# Designing a minibinder against a threonine/serine exporter family protein

The target is a threonine/serine exporter family protein from Enterocloster aldenensis.

Target sequence: MEVSRYLDLFVDIGQAMLEAGAGIHRVEDTIYRLCGAYGLGRADIFAIRSLILVTIREDTGKSYTDSRRIYGIGTNMARLEELNALSRYICRERPEAAEIDSEKGRMRGEEDEGKI

Starting binder: ESDEEEINRKALRIIAEMMAQFDEEEEEISEEEIEKIVEELLDELNKYIKEPGDPKSIVKFAKALFKKYMEKIFIKNNLH

Computed backbone of the complex, before any changes:
Amino acid sequence: MEVSRYLDLFVDIGQAMLEAGAGIHRVEDTIYRLCGAYGLGRADIFAIRSLILVTIREDTGKSYTDSRRIYGIGTNMARLEELNALSRYICRERPEAAEIDSEKGRMRGEEDEGKI
Amino acid sequence: ESDEEEINRKALRIIAEMMAQFDEEEEEISEEEIEKIVEELLDELNKYIKEPGDPKSIVKFAKALFKKYMEKIFIKNNLH
């Protein structure tokens, strides 16, 4: 399991939530729960309206850091519900990284097929 | 090549832009001013990381920096 790949995917979800108008602590909590579900290590998250910054510390002492600039925050409650549902699904089913990538591509892209 | 250094610099730049807007009355901050703040923050981060004690991280550094920044804003807003 590649920690950095999963961290990147989970921060993508948090970023999308923040851009859709989720509260800061909700975004931090979501990233924390996703990392915990996959046993990535001890997650520490700092989020503000313009930045998401996350560090994972593995049991080995190795750490991973990811940062994201946030350019705009809107209000999209339908998208927030989709992202919350996706995060719950991921925490429960723990799909492989490729499946998570596919789901996020569908939610991001205008050219997705609209079907699973 | 160190991807972590790039990520850290990116994060500190975003924080530097926030801090510079507080200190400036103008709408736009020069690239040179931002770069100066970023280098100062990198120096501070490097010193912080080398301190003994509990594990250090850029996340903990950023939280402490942001807290000090918010306290400074509150003090200014409450001056008579």
């Amino acid at each position: 399991m590649e920690v950095s790949r999963y961290l990147d995917l989970f921060v993508d979800i948090g970023q999308a939530m923040l851009e859709a108008g989720a509260g800061i602590h909700r975004v931090e909590d979501t990233i924390y729960r996703l990392c915990g579900a996959y046993g990535l290590g001890r997650a520490d998250i700092f989020a503000i309206r313009s930045l998401i910054l996350v560090t994972i510390r593995e049991d080995t002492g190795k750490s991973y850091t990811d940062s994201r600039r946030i350019y705009g925050i809107g209000t999209n409650m339908a998208r927030l519900e989709e992202l919350n549902a996706l995060s719950r699904y991921i925490c429960r089913e723990r799909p492989e990284a490729a499946e998570i990538d596919s789901e996020k591509g569908r939610m991001r892209g205008e050219e997705d097929e609209g079907k699973i | 090549e160190s991807d972590e250094e790039e990520i850290n610099r990116k994060a500190l730049r975003i924080i530097a832009e926030m801090m510079a807007q507080f200190d400036e009355e103008e709408e736009e901050i020069s690239e040179e001013e931002i770069e100066k703040i970023v280098e100062e923050l990198l120096d501070e981060l490097n010193k912080y990381i080398k301190e003994p004690g509990d594990p250090k991280s850029i996340v903990k550094f950023a939280k402490a920096l942001f807290k000090k920044y918010m306290e400074k804003i509150f003090i200014k807003n409450n001056l008579h």

Every structure and outcome here comes from computational prediction, not from laboratory measurement.

## The helices and the loop before helix 3

What happens when the starting binder, the first parent sequence, takes I7H in helix 1 with K60N and A62K in helix 3?

Result: The modelled interface deteriorates sharply, and the candidate is dropped. In the parent, Ile7 lies against target Thr65, Asp66 and Ser67, Lys60 forms a salt bridge with target Asp44, and Ala62 rests on target Phe46. The candidate cannot be placed reliably. A long, charged lysine may fit poorly against Phe46, but no single substitution can be blamed.

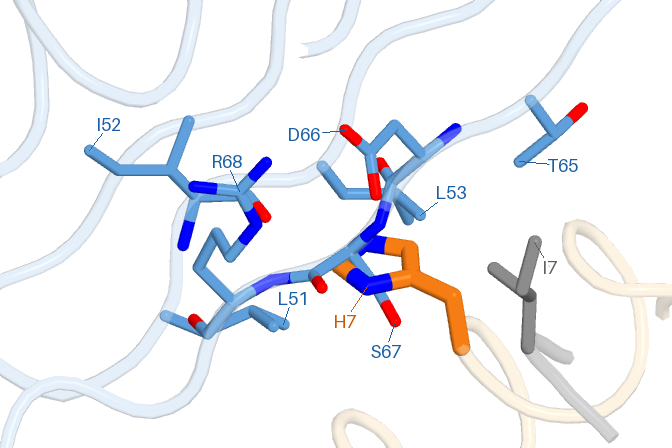
I7H overlaid on the parent's pose near target Thr65, Asp66 and Ser67, with the old side chain gray, the new one orange and target residues blue. Each close-up shows one of several predicted models, with close polar atoms joined by dashes; the text follows the consensus of the predictions, so the two can differ.

What does S57N do in the binder loop leading into helix 3?

Result: The candidate is predicted to bind more tightly and becomes the parent sequence. Ser57 only grazes target Thr55, whereas Asn57 hydrogen bonds to target Asp44. The longer amide probably reaches a carboxylate that serine cannot. The gain comes even though binder Lys60 and Lys63 lose their salt bridges to Asp44.

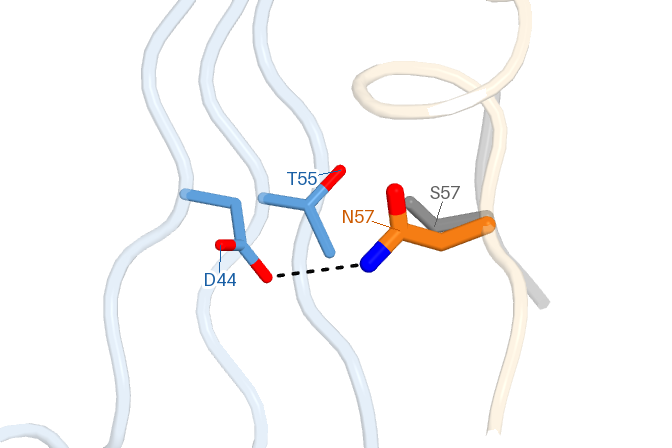
S57N with target Asp44 and Thr55.

How does P55D, a negative charge in the same loop, fare?

Result: The modelled interaction gets weaker, so the parent stays. Pro55 has no lasting target contact, and Asp55 forms a salt bridge with target Arg42. Elsewhere, binder Met18 gains contact with target Ile48, but Ile7 loses its packing and backbone hydrogen bond with target Ser67, and Ala11 leaves target Leu51. These losses along helix 1 may outweigh the new charge pair.

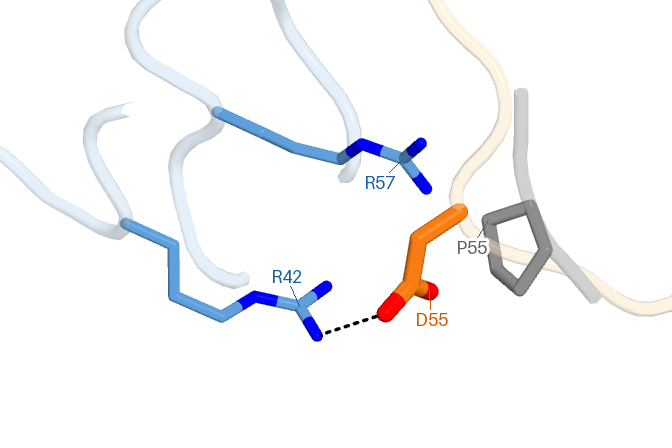
P55D with target Arg42 and Arg57.

What follows from M18I, which exchanges one hydrophobic side chain for another in helix 1?

Result: The substitution is predicted to be very harmful and is discarded. Met18 only brushes target Ile48, yet with isoleucine no dependable binding position emerges. So light a contact does not explain the loss, though a side chain that branches next to the backbone may suit this helix less well than flexible methionine.

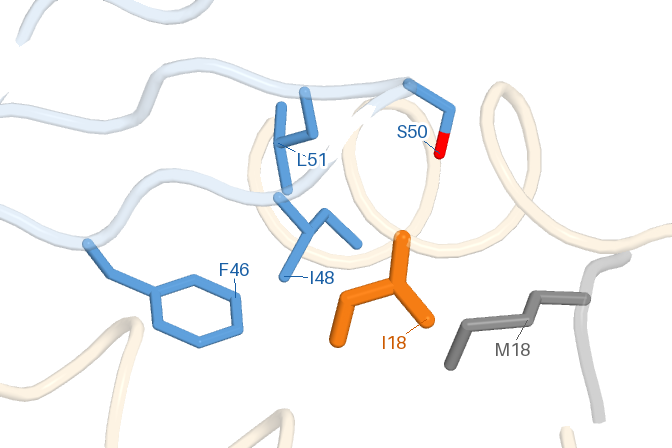
M18I overlaid on the parent's pose, with target Phe46, Ile48, Ser50 and Leu51.

Does it matter if K60S removes a positive charge from helix 3?

Result: The change is predicted to be harmless, but brings no gain and is not kept. In this parent Lys60 hardly reaches target Asp44, so little is probably lost when Ser60 makes no regular contact. Binder Lys10 gains a hydrogen bond to the backbone of target Ser67, while Val59 loses contact with target Phe46.

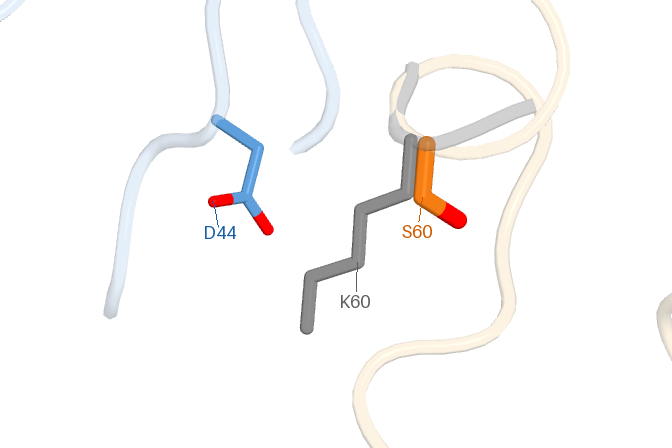
K60S with target Asp44.

How does helix 1 respond to I14L?

Result: The modelled interface holds about level, and Ile14 stays. Isoleucine sits against target Ser50, Leu51 and Arg69; leucine keeps Leu51 and Arg69 and trades Ser50 for Ser67 and Arg68. Binder Lys10 and Met18 gain contacts as Ile7 loses some. Either hydrophobic shape seems able to cover this patch.

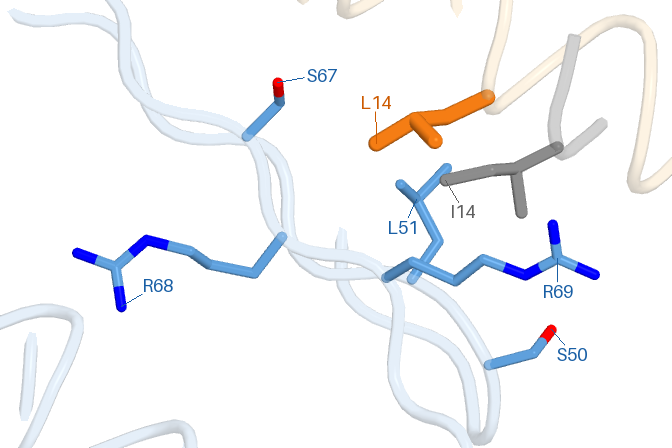
I14L with target Ser50, Leu51, Ser67, Arg68 and Arg69.

What if N57H puts a ring in the binder loop?

Result: This candidate is predicted to bind more weakly, and Asn57 is retained. Histidine preserves the hydrogen bond to target Asp44 and adds packing against Asp44 and Thr55, while binder Ile7 stops packing against target Ser67. Position 57 may favor a side chain long enough to reach Asp44 but less bulky than a ring.

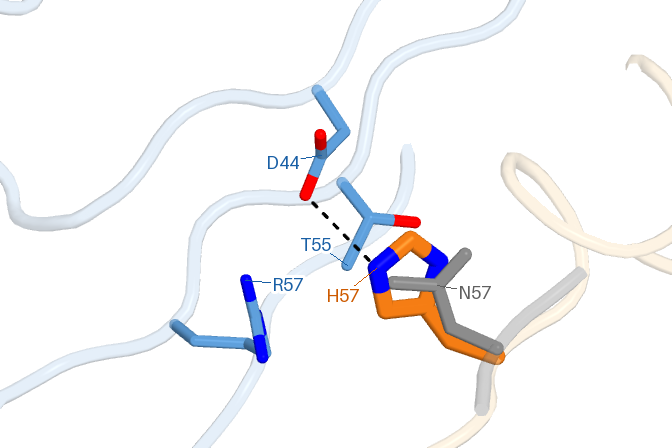
N57H with target Asp44, Thr55 and Arg57.

## The binder's N-terminal end and helix 3

What comes of I7K, which makes a hydrophobic position in helix 1 positively charged?

Result: The modelled interface improves, and I7K joins S57N in the parent sequence. Lys7 keeps isoleucine's contact with target Thr65, gives up Ser67, and forms a salt bridge with Asp66. An amine on a long carbon chain plausibly suits this acidic neighbor better than a purely nonpolar group.

Binder Lys10 also gains a hydrogen bond to the backbone of target Ser67, while coming near the like-charged Arg68. Met18 settles against target Ile48, Ala11 leaves target Leu51 and Leu53, and Arg13 is no longer close to target Arg69, which may ease repulsion.

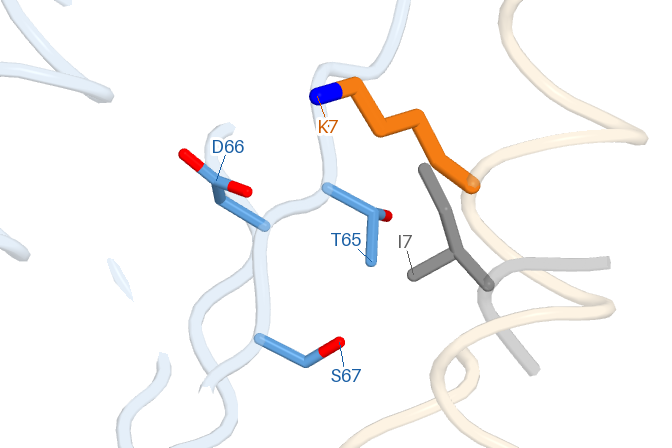
I7K with target Thr65, Asp66 and Ser67.

What is the effect of V59I, one extra carbon near the start of helix 3?

Result: The modelled interaction gets much weaker, so valine remains. Val59 nestles among target Asp44, Ile45, Leu53, Val54 and Thr55, whereas Ile59 meets Asp44, Phe46 and Leu53. Binder Asn57 loses its hydrogen bond to Asp44, and the contacts of helix 1 shift. The larger side chain probably cannot sit as closely against the target's strands.

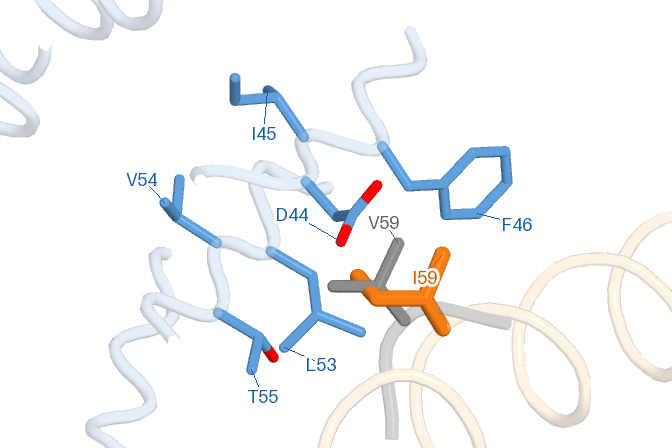
V59I with target Asp44, Ile45, Phe46, Leu53, Val54 and Thr55.

Does E1M, at the binder's N-terminus, make a difference?

Result: Predicted binding is about the same, and the parent is unchanged. Neither glutamate nor methionine holds a target contact here, which likely explains the indifference, although binder Met18 loses its packing with target Ile48.

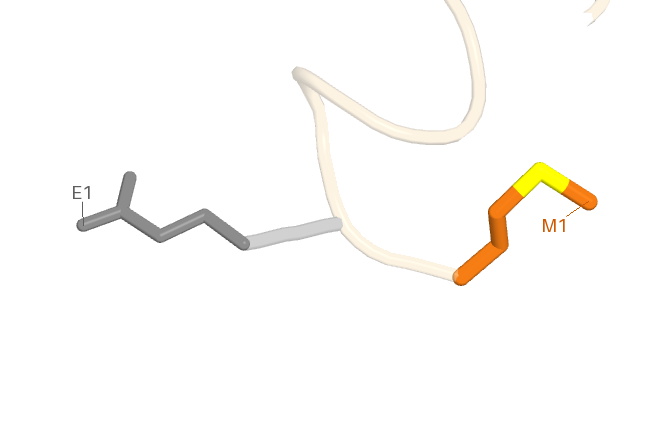
E1M, with the parent overlaid on the new pose and no target residue near enough to draw.

How does the binder fare with E17D in helix 1 plus V59I and K63S in helix 3?

Result: The combination is predicted to be very harmful and is rejected. In the parent, Glu17 pairs with target Arg69, while Lys63 hydrogen bonds to the backbone of target Ile45 and lies against Phe46. The candidate has no trustworthy placement. Shorter side chains might miss those partners, but V59I is damaging alone, so the cost of the others is unknown.

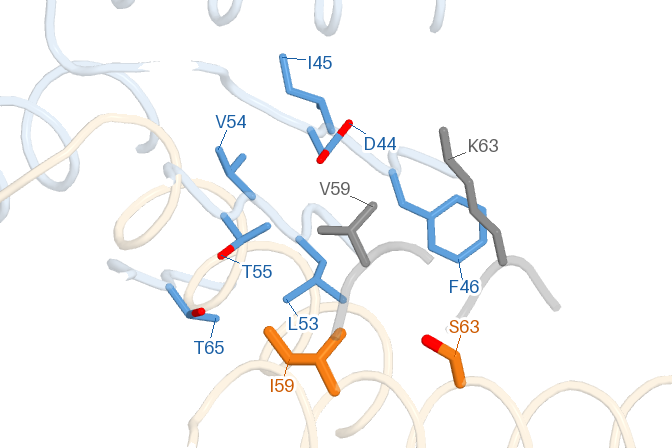
V59I and K63S overlaid on the parent's pose, with target Asp44, Ile45, Phe46 and Leu53.

What happens with N8V in helix 1, P55D in the loop and F66Y in helix 3 together?

Result: The modelled interaction gets stronger, and all three enter the parent sequence. Val8, like asparagine, only skims target Thr65. Asp55 exchanges proline's faint contact with target Arg57 for a salt bridge with Arg42, and Tyr66 preserves the aromatic packing against target Phe46 and Ile48. Binder Glu4 gains contact with Thr65, while Met18 loses Ile48.

Credit cannot be assigned. P55D alone is unfavorable in an earlier parent, so its effect may depend on the surrounding sequence, or its companions may compensate for it.

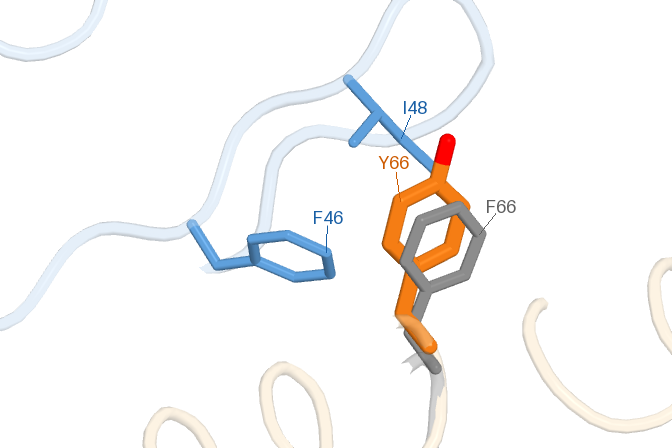
F66Y with target Phe46 and Ile48.

## In and around the contact surface

What does I73L do farther along helix 3?

Result: It is predicted to be harmless, without a benefit, and is not adopted. Neither side chain engages the target consistently, and the two are alike in size and chemistry.

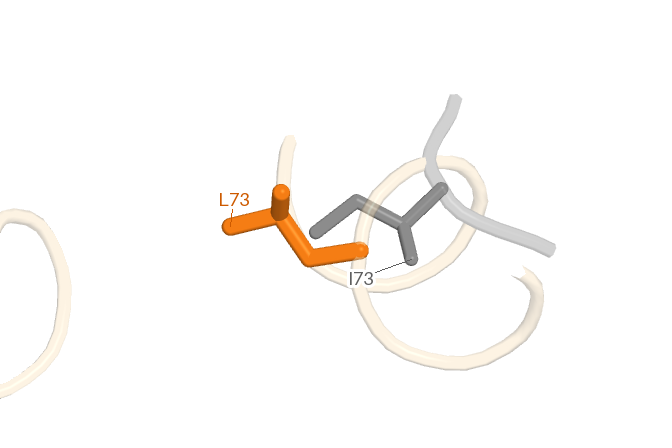
I73L, with no target residue close enough to draw.

And D54P, which places a rigid residue in the binder loop?

Result: The modelled interface is essentially unchanged, and Asp54 stays. Neither aspartate nor proline has a stable target partner here, and the loop appears to tolerate the restricted backbone.

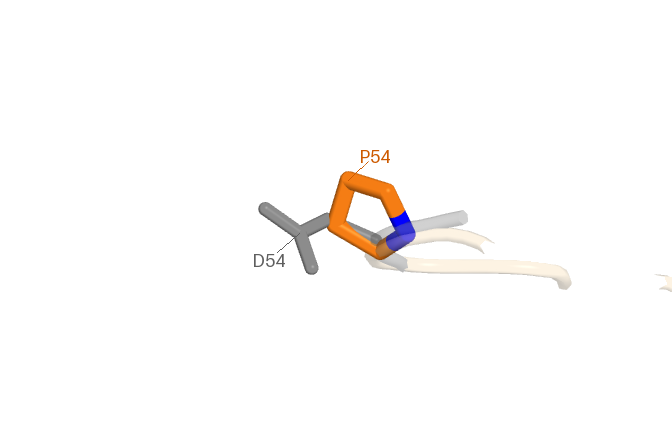
D54P, with no target residue within drawing range.

How does Q21E, an added acid in helix 1, affect the design?

Result: Predicted binding stays much the same, so Gln21 is kept. Glutamate turns a marginal contact with target Arg69 into a salt bridge. Binder Glu17 already pairs with that arginine, which may leave little for another acid to add.

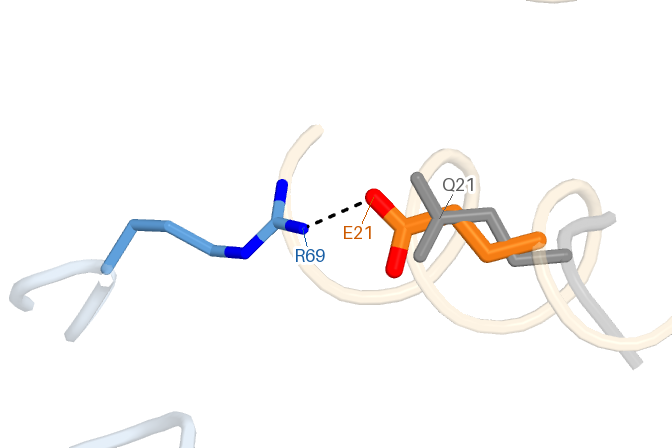
Q21E with target Arg69.

What if Q21E comes with I14A in helix 1 and the loop reversion D55P?

Result: The candidate is predicted to bind far more weakly and is set aside. Ile14 lies against target Leu51, Arg68 and Arg69, but alanine scarcely reaches Leu51 and Arg69. Pro55 rests on target Arg57 in place of the salt bridge to Arg42, and Glu21 again pairs with Arg69. Binder Lys10, Asn57 and Lys60 also lose contacts. Since Q21E alone is neutral, the smaller residue at 14, the lost charge at 55, or both are the likely cause.

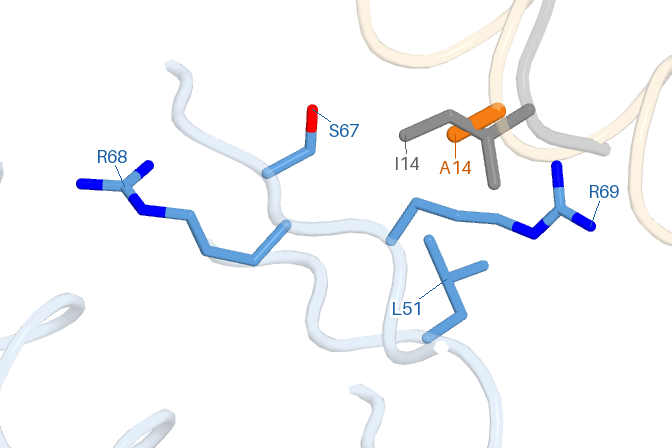
I14A with target Leu51, Ser67, Arg68 and Arg69.

Does I15L, at the neighboring position in helix 1, change anything?

Result: The modelled interaction is about as strong as before, and the parent stands. Both side chains merely graze target Leu51, so their branching probably matters little.

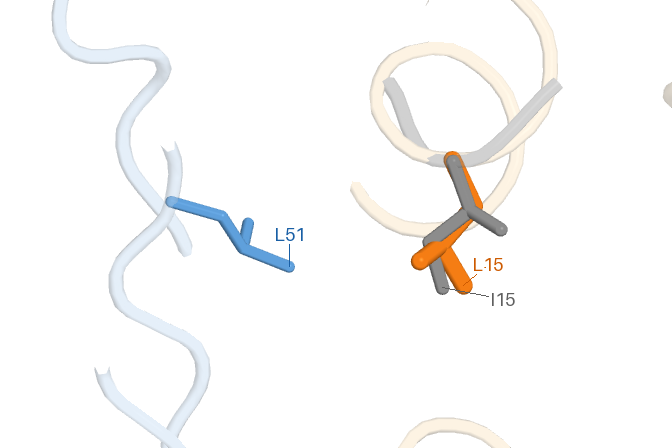
I15L with target Leu51.

What is the effect of K60P near the start of helix 3?

Result: The modelled interface deteriorates, and lysine is retained. In this parent Lys60 again forms a salt bridge with target Asp44. Proline has no lasting target contact, and binder Val59 loses its packing against target Ile45 and Thr55. Serine is tolerated in an earlier parent that lacks the bridge, so the cost could reflect the lost charge pair, proline's backbone constraint disturbing Val59, or both.

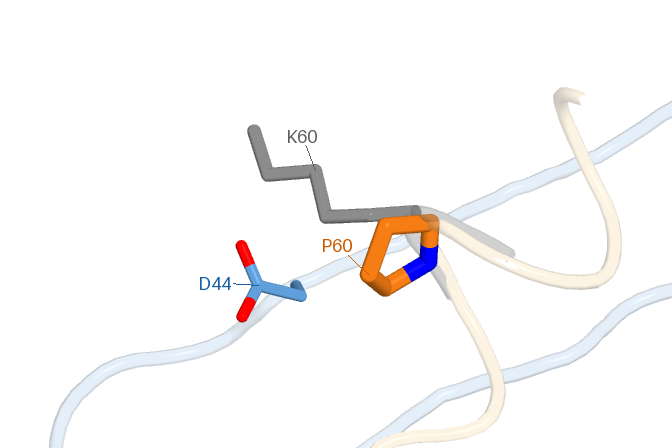
K60P with target Asp44.

## The whole interface

The best design carries I7K, N8V, P55D, S57N and F66Y. Its interface is modelled with confidence, and it is predicted to bind much more tightly than the starting binder.

Final binder: ESDEEEKVRKALRIIAEMMAQFDEEEEEISEEEIEKIVEELLDELNKYIKEPGDDKNIVKFAKALYKKYMEKIFIKNNLH

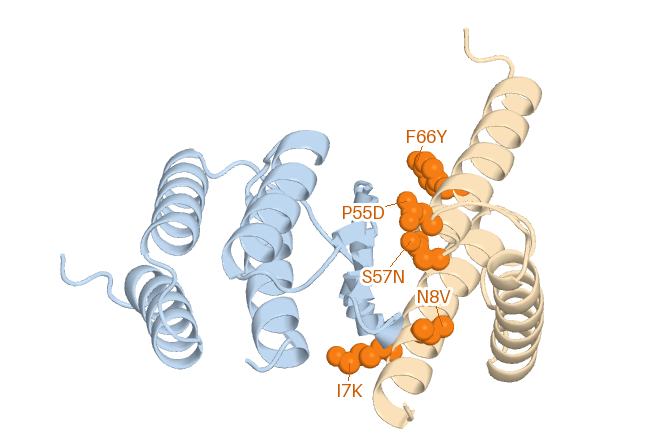
The final complex, with the target pale blue, the binder pale orange and side chains that differ from the start as orange spheres.

The predictions favor a binder that fits closely against the target's strands. In helix 3, that means a compact valine at 59, with Ile58 against target Leu53. Binder Ala62, Lys63 and an aromatic ring at 66 cover target Phe46, although these positions are never varied alone. In helix 1, isoleucine or leucine at 14 suits target Leu51, and methionine is strongly preferred to isoleucine at 18.

Around this packing, the predictions favor matched polar partners, most clearly lysine at 7 for target Asp66 and asparagine at 57 for target Asp44. The best design also has hydrogen bonds from Glu4 to target Thr65 and from Lys10 to target Ser67, and salt bridges from Glu17, Asp55 and Lys60 to target Arg69, Arg42 and Asp44, respectively.

They disfavor extra bulk at 59, histidine at 57, proline at 60, and shrinking residue 14 while removing the acid at 55. A new salt bridge is not enough by itself to improve predicted binding, and is best judged alongside what happens to the rest of the interface.